# Mutational analysis of a nanobody against a putative ketol-isomerase

The starting nanobody covered a mostly helical surface of a putative 4-deoxy-L-threo-5-hexosulose-uronate ketol-isomerase, where several glutamates and an arginine lay beside a small hydrophobic patch. All structures and binding outcomes described here were computational predictions, and none was measured in an experiment.

Target sequence: MKIALMMENSQAGKNAIILNELNAVAAEKEYPVYNVGMSDEQDHHLTYIHLGIMASILLNSKAVDFVVTGCGTGQGAMMSLNIHPGVVCGYCLDPADAFLFSQINNGNALSLAFAKGFGWGAELNVRYMFEKAFTGRKGEGYPIERKEPQVRNAGILNQVKAAVVKENYLDTLRAIDPELVKTAVSGERFQQCFFENCQNKEIEAFVREILA

Starting nanobody: EVQLVESGGGLVQAGGSLRLFCAASGFTVDRYIVAWLRQAPGKRREWVADILPAGLTAYADSVKDRFTISRDNAKNTVSLQMNSLKPEDTAIYFCARRNPNVQTPNPRAVASFAYWGQGTQVTVSS

This is the structural model for those sequences.
Amino acid sequence: MKIALMMENSQAGKNAIILNELNAVAAEKEYPVYNVGMSDEQDHHLTYIHLGIMASILLNSKAVDFVVTGCGTGQGAMMSLNIHPGVVCGYCLDPADAFLFSQINNGNALSLAFAKGFGWGAELNVRYMFEKAFTGRKGEGYPIERKEPQVRNAGILNQVKAAVVKENYLDTLRAIDPELVKTAVSGERFQQCFFENCQNKEIEAFVREILA
Amino acid sequence: EVQLVESGGGLVQAGGSLRLFCAASGFTVDRYIVAWLRQAPGKRREWVADILPAGLTAYADSVKDRFTISRDNAKNTVSLQMNSLKPEDTAIYFCARRNPNVQTPNPRAVASFAYWGQGTQVTVSS
């Protein structure tokens, strides 16, 4: 599983803390981690709006399989990610949230609160959330006997998300303000992750066009 | 197998020009960050220039406005045009590919590069 971490401007100062905990958990499973957001407050400026565009492009291109993100409350990042097709982001405050979202909803992104409730010992809570999000196979249900209806509903949600997008995903990207898209994809570490792992030639051509 | 092979080094008078070439195999040069680094006698290896997959370039202050990094996707090569050469530019020049998985405070440090060529010698006489 390829995982992207993306921090936005308001919480960029916590990138090292979150990255350290994510790496510790991902290393046990040999999951590559790509730090594609702001690494500190002086980095390429990204808002929670850019996070949604970045996550959409990385997930729909299959450059990564999962996104970890957030903002001060986690609400802005969650909303921004979830408006995009192919993105199912869970809002998580504790390890039970992470486990239940992973197993019930089989989503591909987490949004964490990096300011609200982020005090002494918060790095332990974050580590435990990652441990429970990546315990094993996603989408196995909870309780286990509810797996079939949960899988069915996750499928229906994805069908609804696909129906409310423009004719196709690429047309959706072309409808976004090109300056927003350009800012979202301009980072050096984003470009490394995307171009090394992208499996969709049409999305690759679009990103090259935006950055030209 | 990823390979990088530098060429075009040699001896040149101060104020002269050289063009270095890096032939890549095992990957396409427009999908990775490719850089030139150099190592002067008795000194640590230092970053000189890089080119991003989308074509954006950056340069060390010491070579800015004198050196130009460019890419030929059809030949799968990266080149370094070096103008107004100074004796201080005397070094072994390396072509390298950046490793996205290395978490360092300086993304242009030597530790941020995973694949290296053997190097080509540039000597600038006064």

In the binder's CDR1, D30 and R31 formed salt bridges with target R208 and E204, respectively. In CDR2, P53 rested on target F195 and A54 on target L211, while R98 and R108 of CDR3 both paired with target E188. Each mutant was compared with the parent sequence, meaning the best design up to that point. All mutations were in the binder.

## Y32H and A58H

Y32H together with A58H improved predicted binding. H32 lay against target E196 as the tyrosine had, and H58 brushed target E188, whereas the alanine had made no steady contact. Polar imidazole rings may have suited these acidic neighbours, but neither mutation was tested alone. Both were carried forward.

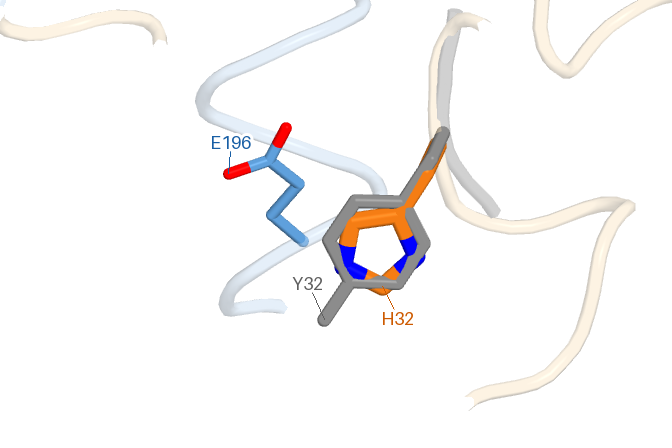
Y32H beside target E196, with the old side chain in gray, the new one in orange and the target in blue. Throughout, dashed lines are the polar contacts of just the one model drawn; a bond that most other predictions lack is treated as absent in the text.

## H32K and A54Y

The H32K and A54Y mutant was predicted to bind far worse. The parent residues had contacted target E196 and L211, respectively, but the mutant could not be placed reliably on the target. Lysine could in principle pair with E196, so crowding by the tyrosine was a plausible, unproven cause.

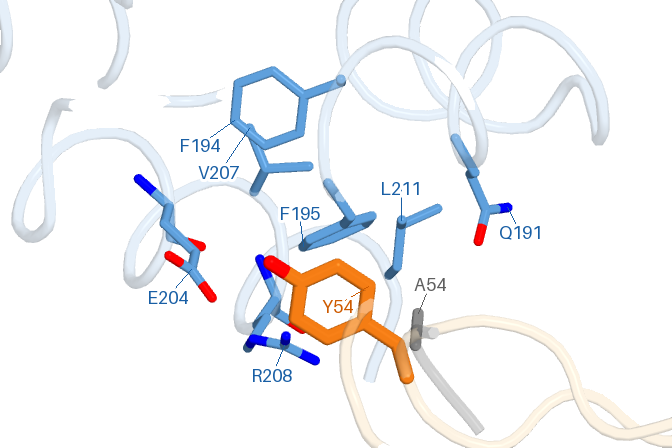
A54Y overlaid on the parent pose, near target F195, R208 and L211.

## R31K and A54L

Combining R31K with A54L sharply reduced predicted binding, and no dependable binding mode emerged. Besides its salt bridge, binder R31 had hydrogen-bonded to the backbone of target F195 and C198, a network that lysine's single amino group would struggle to reproduce. Leucine also added bulk beside target L211, so either mutation could have been responsible.

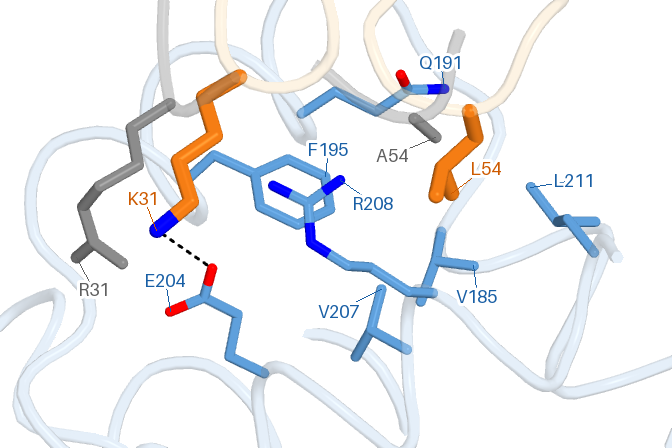
R31K and A54L among target F195, E204, R208 and L211.

## N99D and R108G

N99D with R108G was predicted to destabilize the complex severely. In the parent sequence, N99 had grazed target Q192 and R108 had paired with target E188. The mutant's position was uncertain, but adding a negative charge while removing a positive one probably made CDR3 a poorer match for this acidic helix.

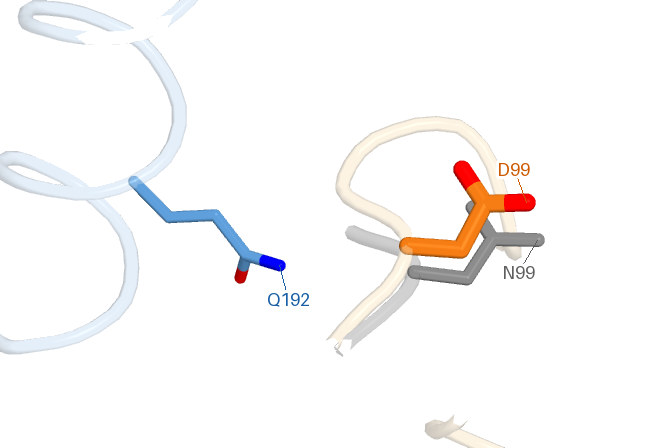
N99D next to target Q192.

## H32Y and A54L

The mutant carrying H32Y and A54L was predicted to bind much more weakly. Its contacts could not be assigned with confidence. Because Y32 had been accommodated against target E196 in the starting design, suspicion fell mainly on the leucine that replaced alanine beside target L211.

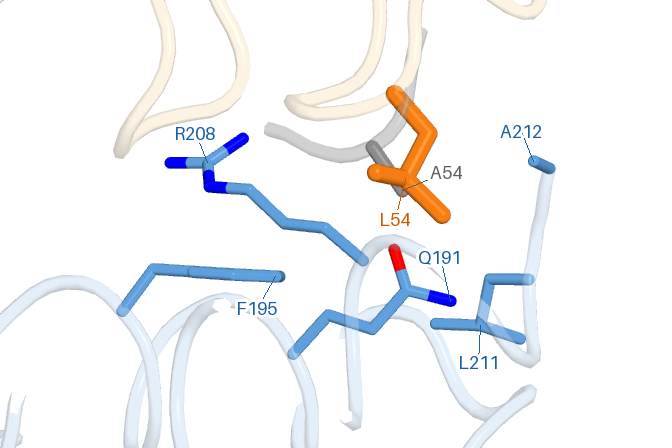
A54L near target Q191, F195 and L211.

## A54Q and P100T

Predicted binding fell steeply with A54Q and P100T, and the model gave no reliable pose. Binder P100 had touched target Y34, Q192 and E196, and its ring may have stiffened CDR3. Glutamine brought a longer, polar side chain to the position facing target L211. The two effects could not be separated.

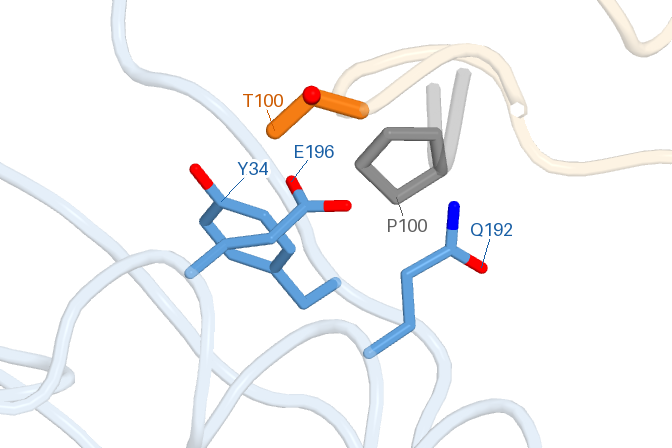
P100T overlaid on the parent pose, with target Y34, Q192 and E196.

## R31I and R108Y

R31I plus R108Y was predicted to bind far worse than the parent sequence. The two arginines had formed salt bridges with target E204 and E188, respectively, which neither neutral replacement could make. That loss may explain why no well-defined complex was obtained.

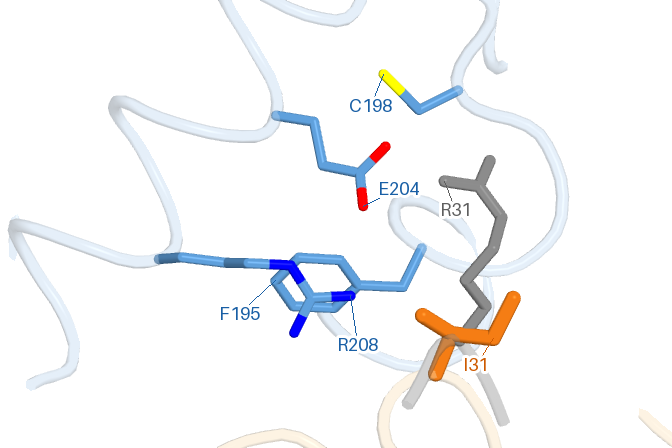
R31I near target F195, C198, E204 and R208.

## A54R

A54R alone greatly reduced predicted binding. The alanine's methyl group had fitted against target L211, whereas the arginine mutant had no trustworthy placement. A long, charged side chain appeared unsuited to this hydrophobic spot, and a change here was enough by itself to disrupt the modelled complex.

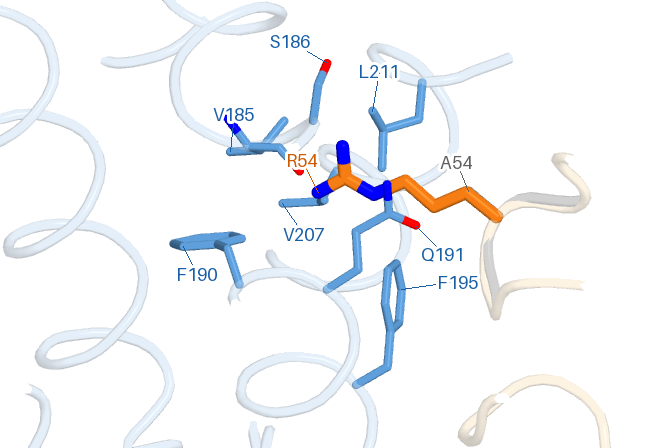
A54R overlaid on the parent pose, among target Q191, F195, V207 and L211.

## D30S

With D30S, predicted binding was essentially unchanged. Serine kept the backbone hydrogen bond to target R208 but gave up the aspartate's packing and salt bridge with that residue, suggesting that these contributed little. The parent sequence retained D30.

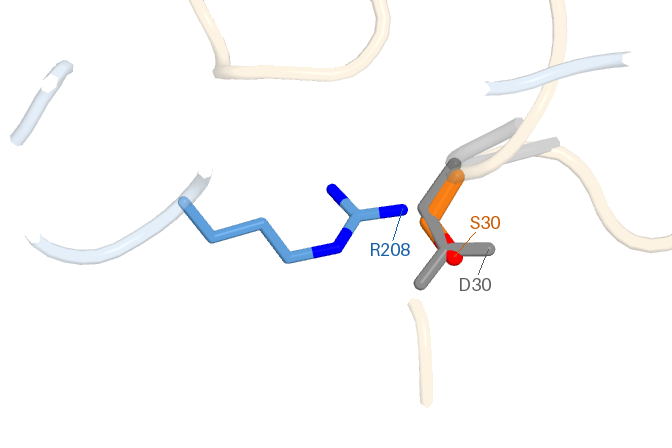
D30S beside target R208.

## P107L

The P107L mutant was predicted to bind much more tightly. Proline had made no steady target contact, whereas leucine packed against target E188 and R189, presumably along the nonpolar stems of their side chains. Elsewhere in CDR3, Q103 gained a hydrogen bond to target N23, as well as packing and a backbone hydrogen bond with target N35. Binder P100 lost its packing against target Q192 and E196.

These shifts suggested that replacing the rigid proline let the loop settle differently and reach an adjoining patch. P107L joined Y32H and A58H in the parent sequence.

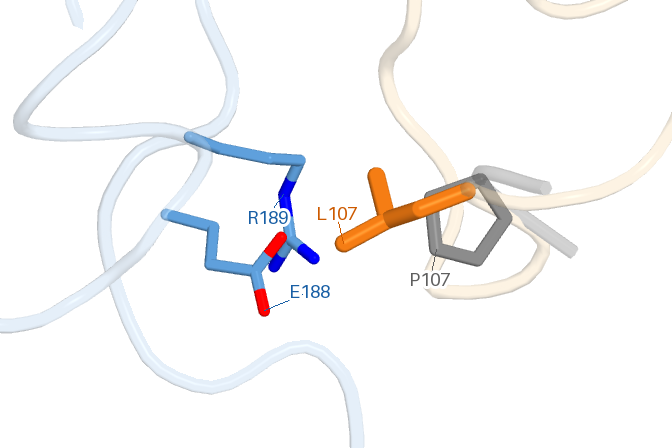
P107L with target E188 and R189.

## I33L

Predicted binding was reduced by I33L. Isoleucine had rested on target Q192, while leucine lost that contact and only skimmed target E188. Since the two are equal in size, the position of the branch probably mattered. Binder D50 also no longer lay close to the like-charged E188, but any relief was insufficient.

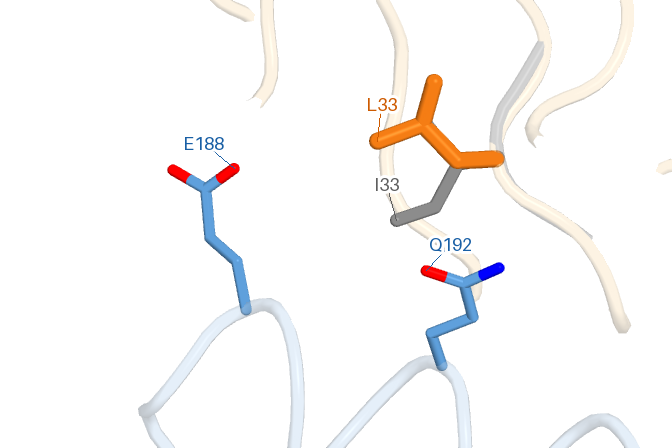
I33L near target E188 and Q192.

## R98T and T104Q

Together, R98T and T104Q were predicted to destabilize the complex. Threonine lost R98's salt bridge to target E188 and its packing on Q192, making only glancing contact with target Q192 and E196. Q104 lost a marginal contact with target R189, and binder Q103 lost its packing and backbone hydrogen bond with target N35. The missing charge was a likely contributor, although this pair did not isolate it.

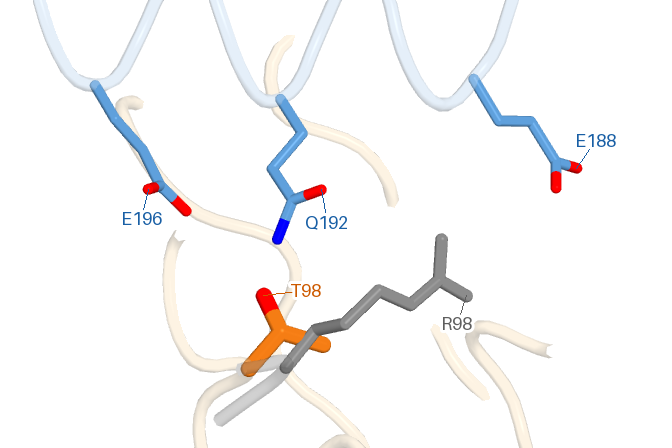
R98T with target E188, Q192 and E196.

## R31P and Q103N

The R31P and Q103N mutant was predicted to bind more weakly. Proline touched target F195 but lacked the arginine's salt bridge and hydrogen bonds, and neighbouring D30 lost its backbone hydrogen bond to target R208. The shorter N103 still contacted target L19 and N35 and bonded to the N35 backbone, but lost the glutamine's hydrogen bonds to target N23 and the V33 backbone. Either set of losses could have accounted for the decline.

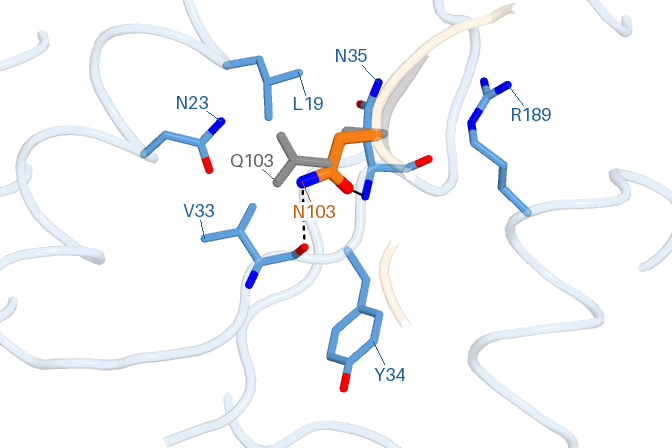
Q103N among target L19, N23, V33 and N35.

## R98N

On its own, R98N caused a large drop in predicted binding. The short, neutral asparagine made no salt bridge with target E188 and scarcely reached target Q192. This supported a need for arginine's length and charge, even with binder R108 still present.

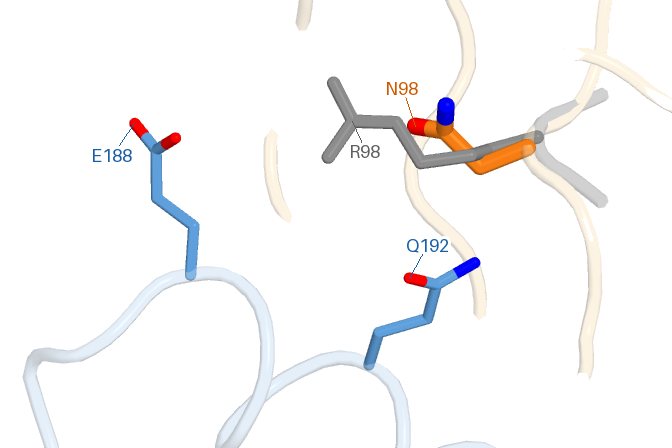
R98N near target E188 and Q192.

## A54V

A54V was predicted to bind worse. Valine kept the contact with target L211 and added one with F195, so the contacts alone did not explain the result. Even this small, branched side chain may have been a tight fit.

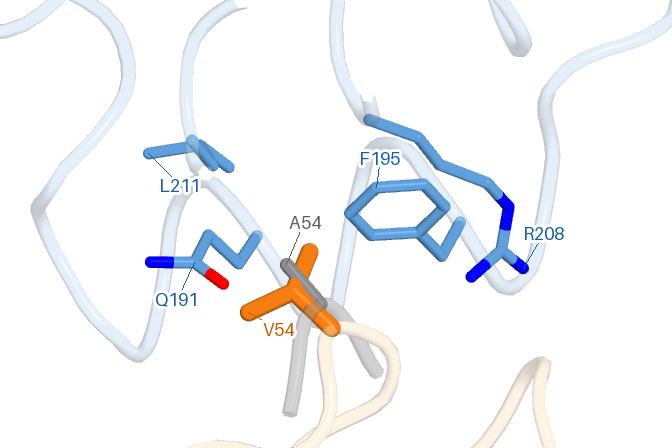
A54V beside target F195 and L211.

## A54W

A54W was predicted to destabilize the complex strongly. With a bulky indole replacing the methyl group that had met target L211, the nanobody could no longer be positioned with confidence, consistent with limited room at this site.

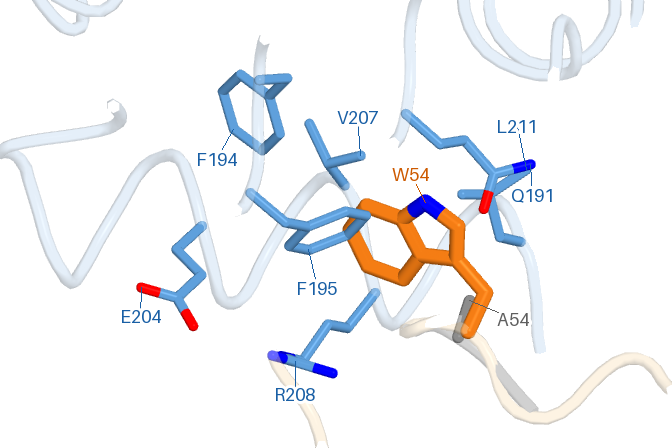
A54W overlaid on the parent pose, near target F195, V207, R208 and L211.

## The best design and the target's preferences

The best design carried Y32H, A58H and P107L. It was predicted to bind far better than the starting nanobody, and its interface was modelled with moderate confidence.

Final sequence: EVQLVESGGGLVQAGGSLRLFCAASGFTVDRHIVAWLRQAPGKRREWVADILPAGLTHYADSVKDRFTISRDNAKNTVSLQMNSLKPEDTAIYFCARRNPNVQTPNLRAVASFAYWGQGTQVTVSS

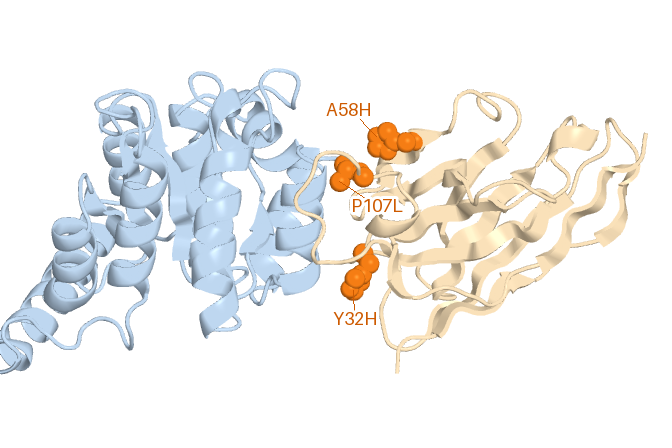
The final complex, with the target in pale blue, the binder in pale orange and the side chains that differ from the start as orange spheres.

The predictions favored binder arginines facing the target's glutamates. The evidence was clearest for R98 against E188, since R31 against E204 and R108 against E188 were changed only in double mutants. They also favored leucine at 107 against target E188 and R189, isoleucine at 33 against Q192, and a small alanine at 54 against L211. With less certainty, they supported a glutamine at 103 long enough to reach target N23, and histidines at 32 and 58 as a pair. The charge at binder position 30 appeared dispensable. The changes to avoid were enlarging residue 54, altering the branching at 33, and removing positive charge from CDR3 where it faced E188.